Interviewer: The starting design is an antibody Fv against a DNA-binding protein from Actinomycetes.

Target: MGSLNVGNLGEYLREQRRNAQLTLRQLADAAGVSNPYLSQIERGLRKPSAEILQQLAKALRISAETLYVQAGILDERSREEAEVRSAILSDPSITERQKQILLEIYDSFRRENGSSRTSGTKDDNNGSKPSG

Starting design: VH: EVQLQQSGPDLVKPGASVKISCKTSGYISADDSIHWVKQSHGKSLEWIGGILFGIGLTSYNQKFKDKATMTVDKSSSTGYMELRSLTSEDSAVYYCTRAIYIEESDLDVTYWGQGTLVTVSS VL: DIQMTQTTSSLSASLGDRVTITCSASQGIFNSLNWYQQKPDGTVKLLIYYASSLHSGVPSRFSGSGSGTDYSLTISNLEPEDIATYYCQQDFIRPLTFGGGTKLEIK

Folding the sequences together gives this model.
């Protein structure tokens, strides 16, 4: 069957679906997945793939990263980083080139701050290189 | 018990449009859907798309997104599919199906119409 | 897209035989697999849904089995009215896709 994390995901999805006033059928159709599979996910009996979670998040109009955290695919810190990236990528008011520059800057600052985390304090570390 | 009656065969010219009807019997739930399937040369089956009867939510096979338009008329329990800009490659038998949602099991059971032959010739 | 494969395109059998038709999916489909019968006149009917559930009014000589990517349809006692083409179809993820069909003929 599924993992322990799929139980929390299932309840969260059901709650979000009901808040959106969607039937099981309506969400399944909008996400392009079968009814029994979605039912099993909501009951915590199946662990969905990241691709299916993305389709469910799109149909529910919520962030896919939130579902990834609920499913145990991402830790909470990784979700927060992904939300920043998603917000930049989805901004229609800036060009694709500008988006890539912003992401490179963001990655640089995250790496700089992350490289000193073992000391328990935040250090400025300009020597860190992004990994690819 | 469930019957789907499609409109009769169509002979049409290239570039024209055709609209196929699919009338279903009995009570139709908001969670039921109408789907359309193309069968070329009596062999291959291709899903064109489906439309959820209650709210009109559509899902199209990307291959047919620019070719087909599906609608439903709840008052007559009838689904429609319009095919536009017809070419000889659109000559086929087109089936409608009704997927009946069974809430107790969360499964669909599917009934088929009799098929509609569309022939595109100059 | 999920590709559905029926490797046997044509099958001949004698009346009374046990016939098995196979179907494979390009990825797991979690039993979201239907079997349809298309008669020579073009009439199509559902036989089996959700891999193994027998649709109402379908004779009990028809059965479905399988899981994951591999599924089969079995006719336990072939009768003359079983002359048809049999299609599998997945309804796990859209677009819905069909196997190429297996034409069953009586010797």
């Amino acid at each position: 069957m599924g993992s322990l994390n799929v139980g929390n995901l299932g309840e969260y999805l059901r709650e979000q679906r009901r808040n959106a006033q969607l039937t099981l059928r309506q969400l399944a159709d909008a996400a392009g997945v079968s009814n029994p599979y979605l039912s099993q996910i909501e009951r915590g009996l199946r662990k969905p793939s990241a691709e299916i979670l993305q389709q469910l998040a799109k149909a529910l109009r919520i962030s896919a990263e939130t579902l990834y955290v609920q499913a145990g695919i991402l830790d909470e810190r990784s979700r927060e980083e992904a939300e920043v990236r998603s917000a930049i990528l989805s901004d229609p008011s800036i060009t694709e080139r500008q988006k890539q520059i912003l992401l490179e800057i963001y990655d640089s600052f995250r790496r700089e701050n992350g490289s000193s985390r073992t000391s328990g304090t935040k250090d400025d570390n300009n020597g860190s290189k992004p990994s690819g | 018990e469930v019957q789907l009656q499609q409109s009769g065969p169509d002979l049409v010219k290239p570039g024209a449009s055709v609209k196929i009807s699919c009338k279903t019997s009995g009570y139709i739930s908001a969670d039921d859907s109408i789907h359309w399937v193309k069968q070329s040369h009596g062999k291959s089956l291709e899903w064109i798309g489906g439309i959820l009867f209650g709210i009109g939510l559509t899902s199209y096979n990307q291959k047919f997104k620019d070719k087909a338009t599906m609608t439903v008329d709840k008052s007559s329990s009838t689904g429609y599919m319009e095919l536009r800009s017809l070419t000889s490659e659109d000559s086929a038998v087109y089936y409608c199906t009704r997927a009946i949602y069974i809430e107790e099991s969360d499964l669909d059971v599917t009934y088929w119409g009799q098929g509609t032959l569309v022939t595109v010739s100059s | 897209d999920i590709q559905m494969t029926q490797t046997t395109s044509s099958l001949s059998a004698s009346l009374g035989d046990r016939v098995t038709i196979t179907c494979s999916a390009s990825q797991g489909i979690f039993n979201s697999l239907n079997w349809y019968q298309q008669k020579p006149d073009g009439t199509v009917k559902l036989l089996i849904y959700y891999a193994s559930s027998l649709h109402s009014g379908v004779p009990s000589r028809f059965s479905g089995s399988g899981s994951g990517t591999d599924y089969s349809l079995t006719i336990s006692n072939l009768e003359p009215e079983d002359i048809a083409t049999y299609y599998c179809q997945q309804d796990f993820i859209r677009p819905l896709t069909f196997g190429g069909g297996t034409k069953l003929e009586i010797k």

How does it sit?

Designer: VH covers the target's helix around Arg25, Gln26 and Asp29, and its CDR-H3 reaches Asn35, Pro36 and Ser39. VL meets the target's loop from Gly32 to Ser34, plus Tyr37, Gln40 and Arg46. Numbering is sequential along each chain, and residues without a VH or VL label belong to the target. All structures and outcomes here come from computation, not experiment.

Interviewer: The first round changes VH isoleucine 55 to leucine and VL asparagine 31 to glycine. What happens?

Designer: It scores far below the starting design, which remains our reference, the best so far. VH Ile55 packs against Gln26, while VL Asn31 has no steady contact. The variant cannot be placed reliably, so the cause is unclear.

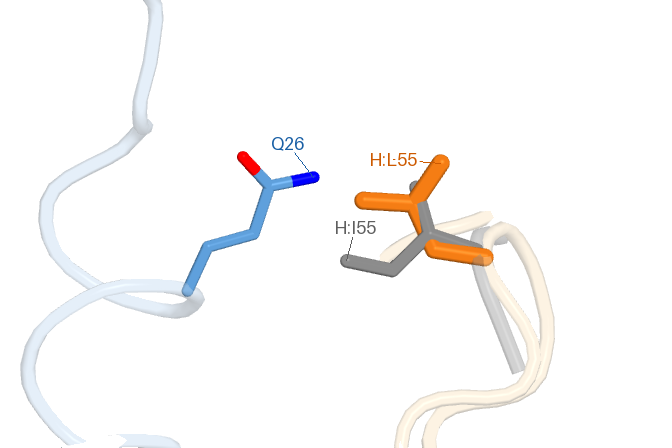
VH isoleucine 55 to leucine beside Gln26, with the old side chain gray, the new one orange and target residues blue. The close-ups each come from a single predicted structure, whose polar contacts are dashed; only those that persist from model to model count as bonds in the text.

Interviewer: What about VH isoleucine 55 to serine with VL arginine 94 to glutamine?

Designer: That is predicted to weaken binding greatly. No dependable pose emerges, but glutamine cannot reproduce the salt bridge from VL Arg94 to Asp29, and serine offers Gln26 less packing surface. Either could matter.

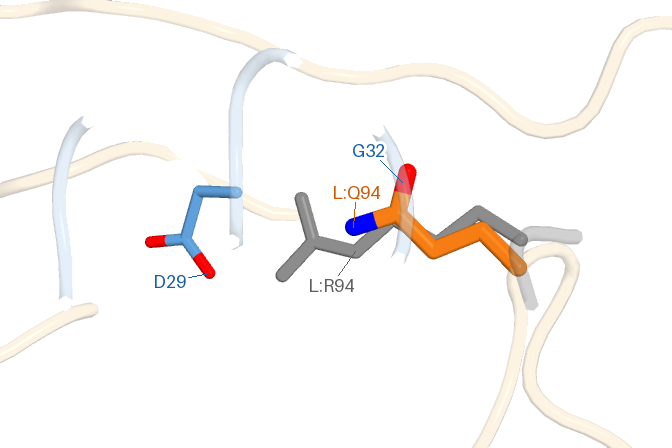
VL arginine 94 to glutamine, with Asp29 and Gly32.

Interviewer: And VH aspartate 31 to tryptophan with VH serine 33 to methionine?

Designer: It underperforms badly in silico. In the reference, VH Asp31 hydrogen-bonds to Thr23 and Arg25, and VH Ser33 grazes Arg25. Larger side chains may crowd this polar spot, though the variant's placement is uncertain.

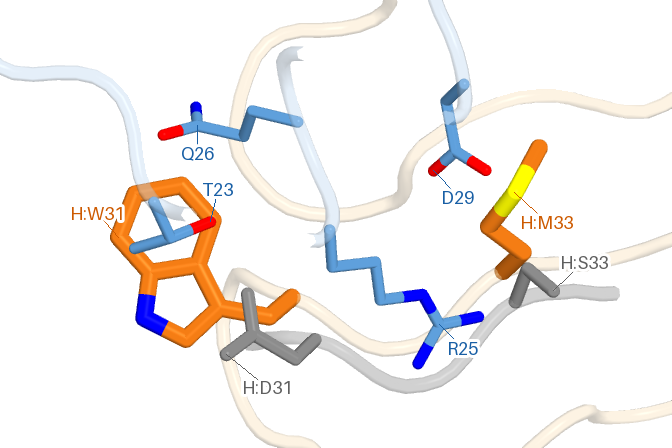
VH aspartate 31 to tryptophan and VH serine 33 to methionine, near Thr23, Arg25 and Gln26.

Interviewer: Next come VH aspartate 106 to histidine and VL phenylalanine 92 to tyrosine.

Designer: The variant is expected to be a weaker binder. VH Asp106 rests on Leu24 and hydrogen-bonds to Ser39; VL Phe92 packs on Tyr37 and pairs backbones with Ser34. Without a trustworthy new pose, I cannot tell which is disturbed.

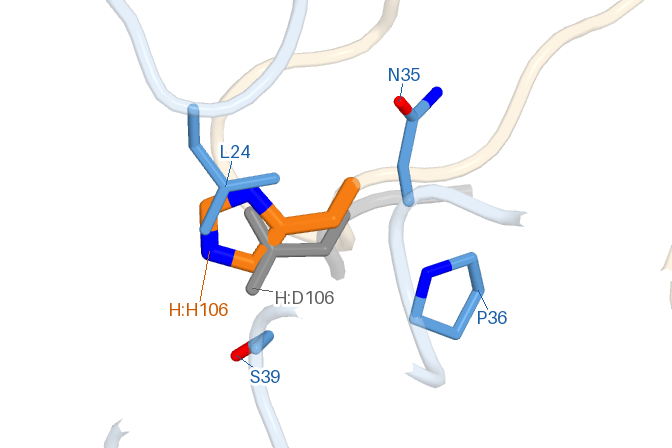
VH aspartate 106 to histidine, with Leu24, Pro36 and Ser39.

Interviewer: How do VH leucine 57 to isoleucine and VH aspartate 108 to serine fare?

Designer: They are predicted to impair binding severely. VH Leu57 lies against Asp29 and Ala30, while VH Asp108 forms a salt bridge with Arg25 and a hydrogen bond with Asn35. The new pose is unresolved, but losing that charge is a plausible cause.

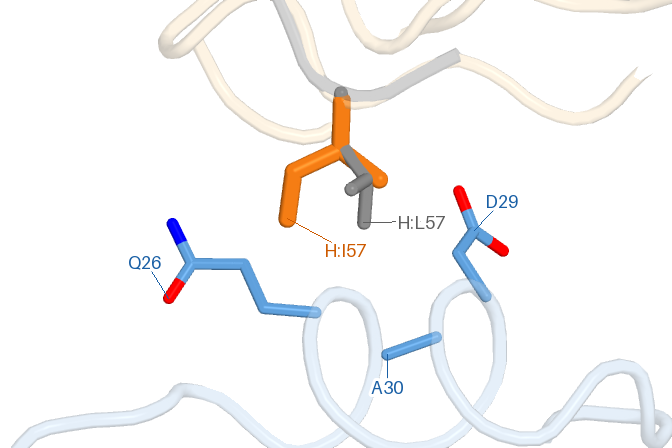
VH leucine 57 to isoleucine, laid onto the earlier pose beside Gln26, Asp29 and Ala30.

Interviewer: What of VH threonine 58 to arginine with VL serine 32 to aspartate?

Designer: This pair scores above the reference and replaces it. VL Ser32 only brushes Ser34 and Pro36, whereas aspartate hydrogen-bonds to Ser34, a good partner for a carboxylate. That may explain the gain, although VH 58, without steady contact in either form, could contribute.

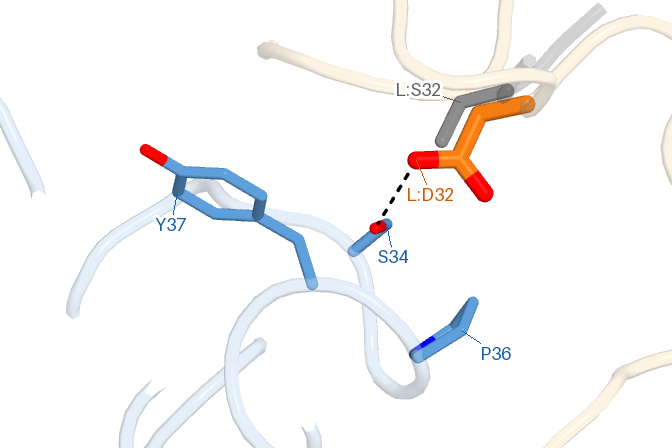
VL serine 32 to aspartate, with Ser34, Pro36 and Tyr37.

Interviewer: Then VH serine 33 to alanine and VL isoleucine 93 to leucine?

Designer: They are predicted to strengthen binding, and both carry forward. VL Ile93 skims Gly32, Val33 and Ile52, while leucine settles against Val33. VH 33 gives up a hydrogen bond that it makes to Arg25 in the reference, but VH Asp31 gains packing on Thr23. The closer fit may outweigh the lost bond.

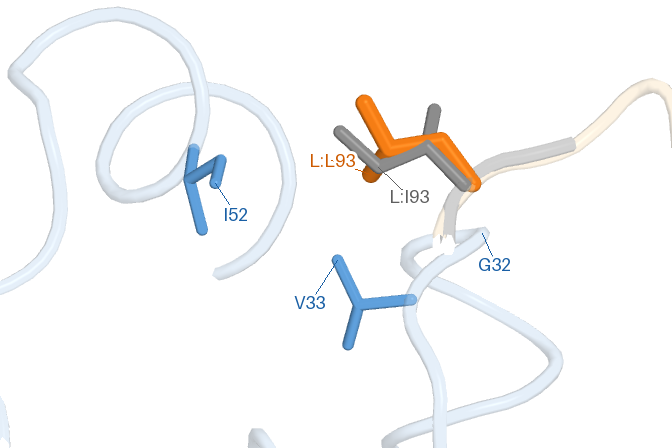
VL isoleucine 93 to leucine, with Gly32, Val33 and Ile52.

Interviewer: How about VL tyrosine 50 to serine with VL aspartate 91 to glutamine?

Designer: That underperforms the reference in silico. VL Tyr50 lays its ring on Pro36 and hydrogen-bonds to Gln40; the short serine does neither. VL 91 grazes Ser34 either way. CDR-H3 also loses its Ser39 contacts, and new ones, including a salt bridge from VH Glu103 to Arg14, apparently fail to compensate.

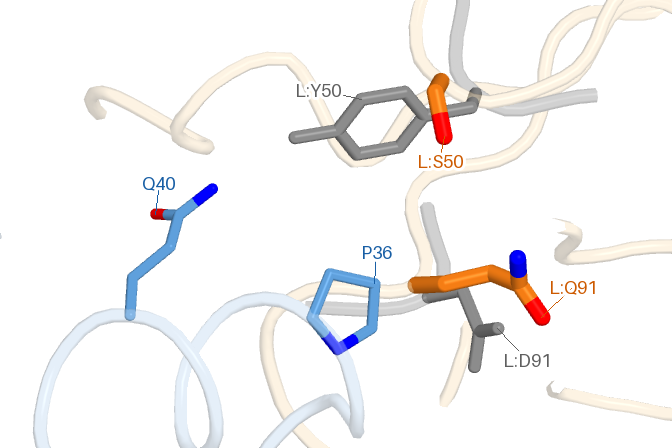
VL tyrosine 50 to serine and VL aspartate 91 to glutamine, with Pro36 and Gln40.

Interviewer: And VH aspartate 31 to tyrosine with VH leucine 57 to aspartate?

Designer: It is expected to be a much weaker binder, with no reliable pose. A ring may disrupt the hydrogen bonds of VH Asp31 to Thr23 and Arg25, and an acid at VH 57 could repel Asp29, where leucine packs.

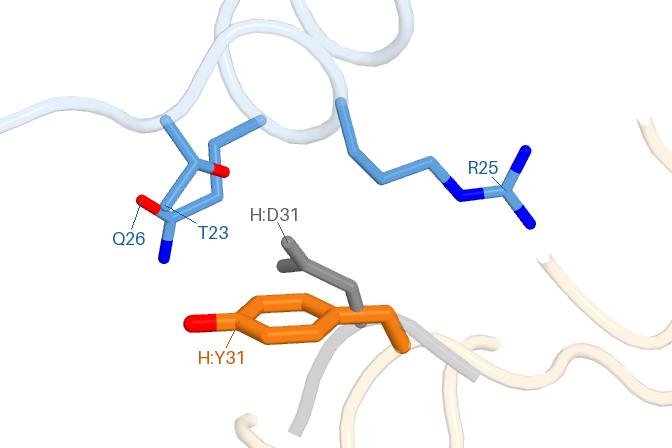
VH aspartate 31 to tyrosine, with Thr23, Arg25 and Gln26.

Interviewer: What comes of VH leucine 107 to proline and VL aspartate 91 to asparagine?

Designer: The pair scores below the reference. Proline still packs on Pro36, and VL 91 still skims Ser34, but neighboring VH Asp106 loses its hold on Ser39. Proline might constrain the loop, though that loss also appears in round eight without it.

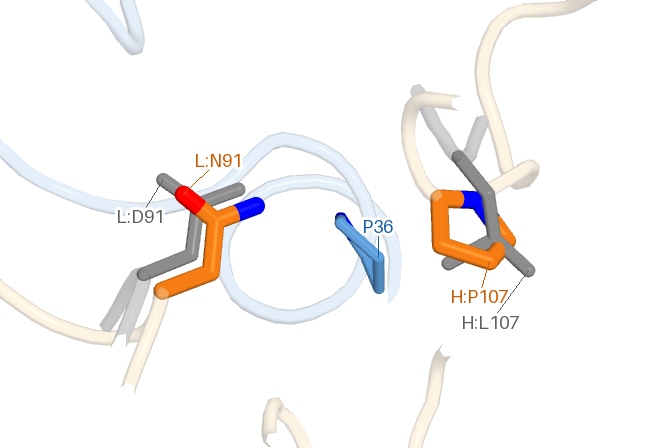
VH leucine 107 to proline and VL aspartate 91 to asparagine, with Pro36.

Interviewer: Now VH leucine 52 to tyrosine and VL aspartate 91 to proline.

Designer: These are predicted to impair binding sharply. VH Leu52 fits against Arg25, Gln26 and Asp29, whereas tyrosine misses Gln26. VL 91 keeps its faint touch on Ser34, but VH Leu57 leaves Ala30 and VL Arg94 stops packing on Asp29. Either mutation could be unsettling the fit along this helix.

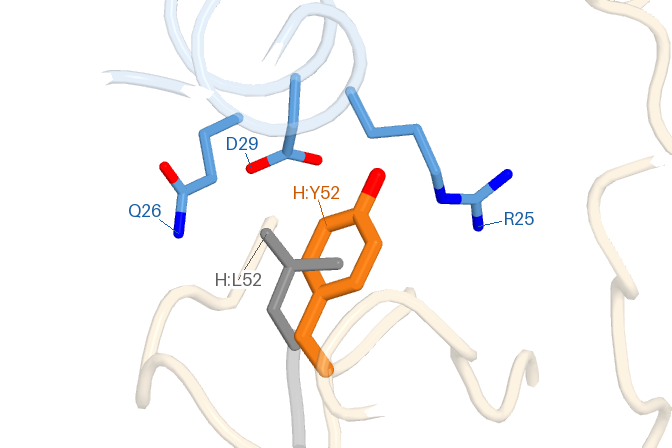
VH leucine 52 to tyrosine, with Arg25, Gln26 and Asp29.

Interviewer: And VH leucine 52 to phenylalanine with VL tyrosine 50 to phenylalanine?

Designer: It scores far below the reference and cannot be placed with confidence. A rigid ring may fit the helix less well than VH Leu52, and VL 50 no longer has a hydroxyl for Gln40.

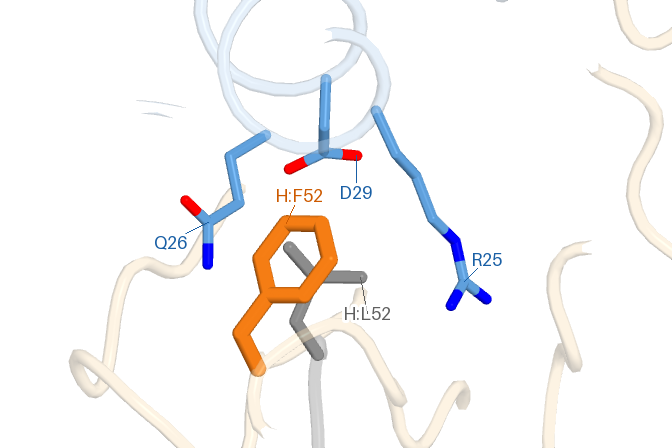
VH leucine 52 to phenylalanine, with Arg25, Gln26 and Asp29.

Interviewer: What about VH glutamate 104 to arginine with VL aspartate 91 to isoleucine?

Designer: This is predicted to improve binding and becomes the reference. The contacts do not explain it: VH 104 has no steady partner before or after, and VL 91 still only brushes Ser34.

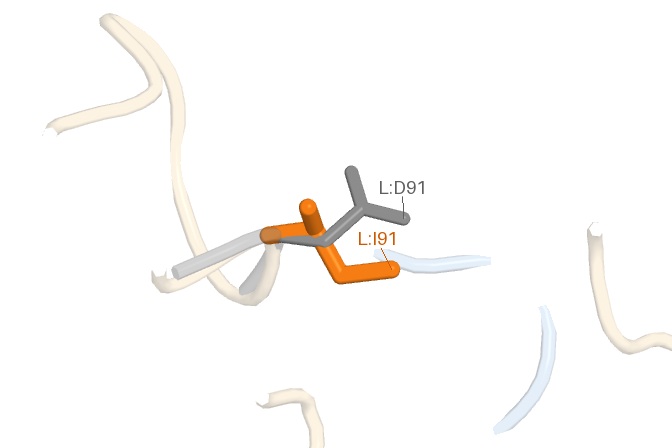
VL aspartate 91 to isoleucine, with no target residue close enough to draw.

Interviewer: Then VH aspartate 108 to leucine and VL isoleucine 91 to threonine?

Designer: They underperform by a wide margin in silico. Leucine loses the salt bridge to Arg25 and the hydrogen bond to Asn35, and VH Asp106 slips off Leu24. VL 91 contacts are unchanged, so the missing carboxylate is the likelier cause.

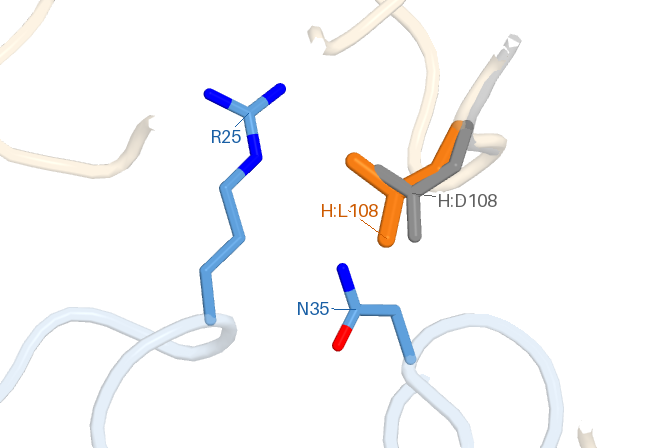
VH aspartate 108 to leucine, with Arg25 and Asn35.

Interviewer: How do VH aspartate 31 to glutamine and VH leucine 52 to glutamine do?

Designer: They are predicted to weaken binding considerably. VH Gln31 keeps the contacts with Thr23 and Arg25, while VH Gln52 trades its packing on the helix for a hydrogen bond to Asp29. I suspect the lost packing, though removing a negative charge near Arg25 could also count.

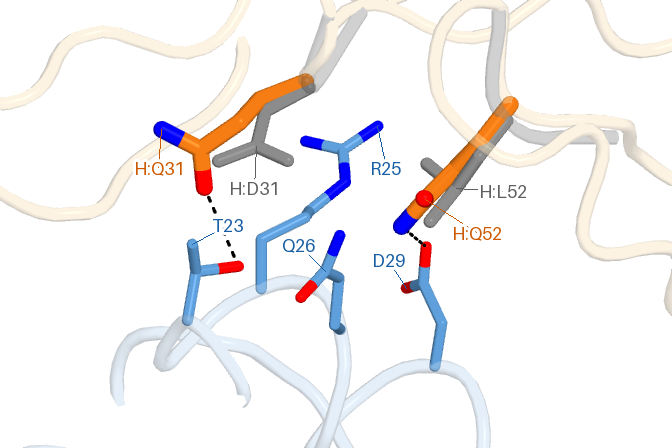
VH aspartate 31 to glutamine and VH leucine 52 to glutamine, with Thr23, Arg25, Gln26 and Asp29.

Interviewer: And VH aspartate 108 to tyrosine with VL phenylalanine 30 to tyrosine?

Designer: That is expected to be a far weaker binder. VL 30 still packs on Tyr37 and Arg46, but VH Tyr108 loses steady contact with Arg25 and Asn35. VH Asp31 forms a salt bridge with Arg25 at the expense of its earlier hydrogen bonds, seemingly a poor substitute.

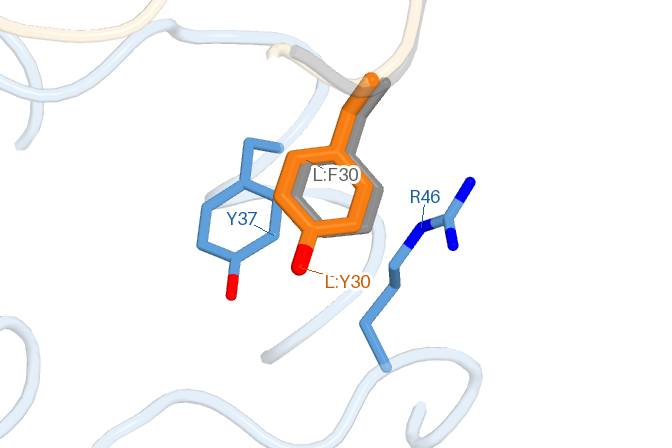
VL phenylalanine 30 to tyrosine, with Tyr37 and Arg46.

Interviewer: Which design comes out best overall?

Designer: The one from round thirteen, which scores far above the start and has a confidently modelled interface. It carries VH Ala33, Arg58 and Arg104, with VL Asp32, Ile91 and Leu93.

Final design: VH: EVQLQQSGPDLVKPGASVKISCKTSGYISADDAIHWVKQSHGKSLEWIGGILFGIGLRSYNQKFKDKATMTVDKSSSTGYMELRSLTSEDSAVYYCTRAIYIERSDLDVTYWGQGTLVTVSS VL: DIQMTQTTSSLSASLGDRVTITCSASQGIFNDLNWYQQKPDGTVKLLIYYASSLHSGVPSRFSGSGSGTDYSLTISNLEPEDIATYYCQQIFLRPLTFGGGTKLEIK

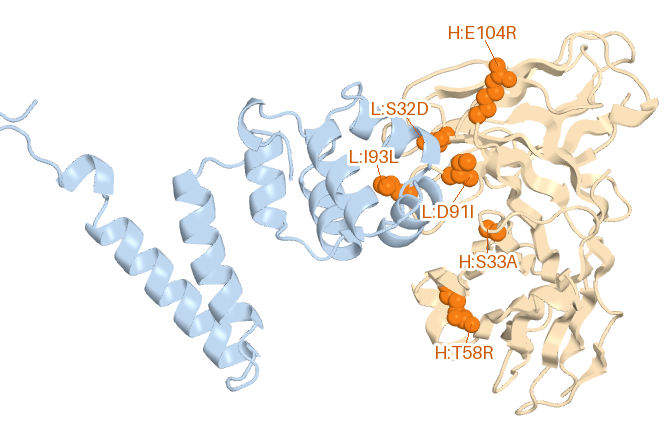
The final complex, with the target pale blue, the binder pale orange and side chains that differ from the start as orange spheres.

Interviewer: So what does this target want from a binder?

Designer: Mutations come in pairs, so individual preferences are inferences. The predictions favor aspartates at VH 108 for Arg25 and Asn35, VH 31 for Thr23 and Arg25, VH 106 for Ser39 and VL 32 for Ser34, with VL Arg94 opposite Asp29. They favor aliphatic packing from VH Leu52, Ile55 and Leu57 along the helix, VH Leu107 on Pro36 and VL Leu93 on Val33. Aromatics suit VL 30 and VL 92 around Tyr37, and tyrosine at VL 50 serves both Pro36 and Gln40. The predictions argue against removing the acid at VH 108, putting rings at VH 31 or VH 52, and swapping the helix-packing residues for polar ones.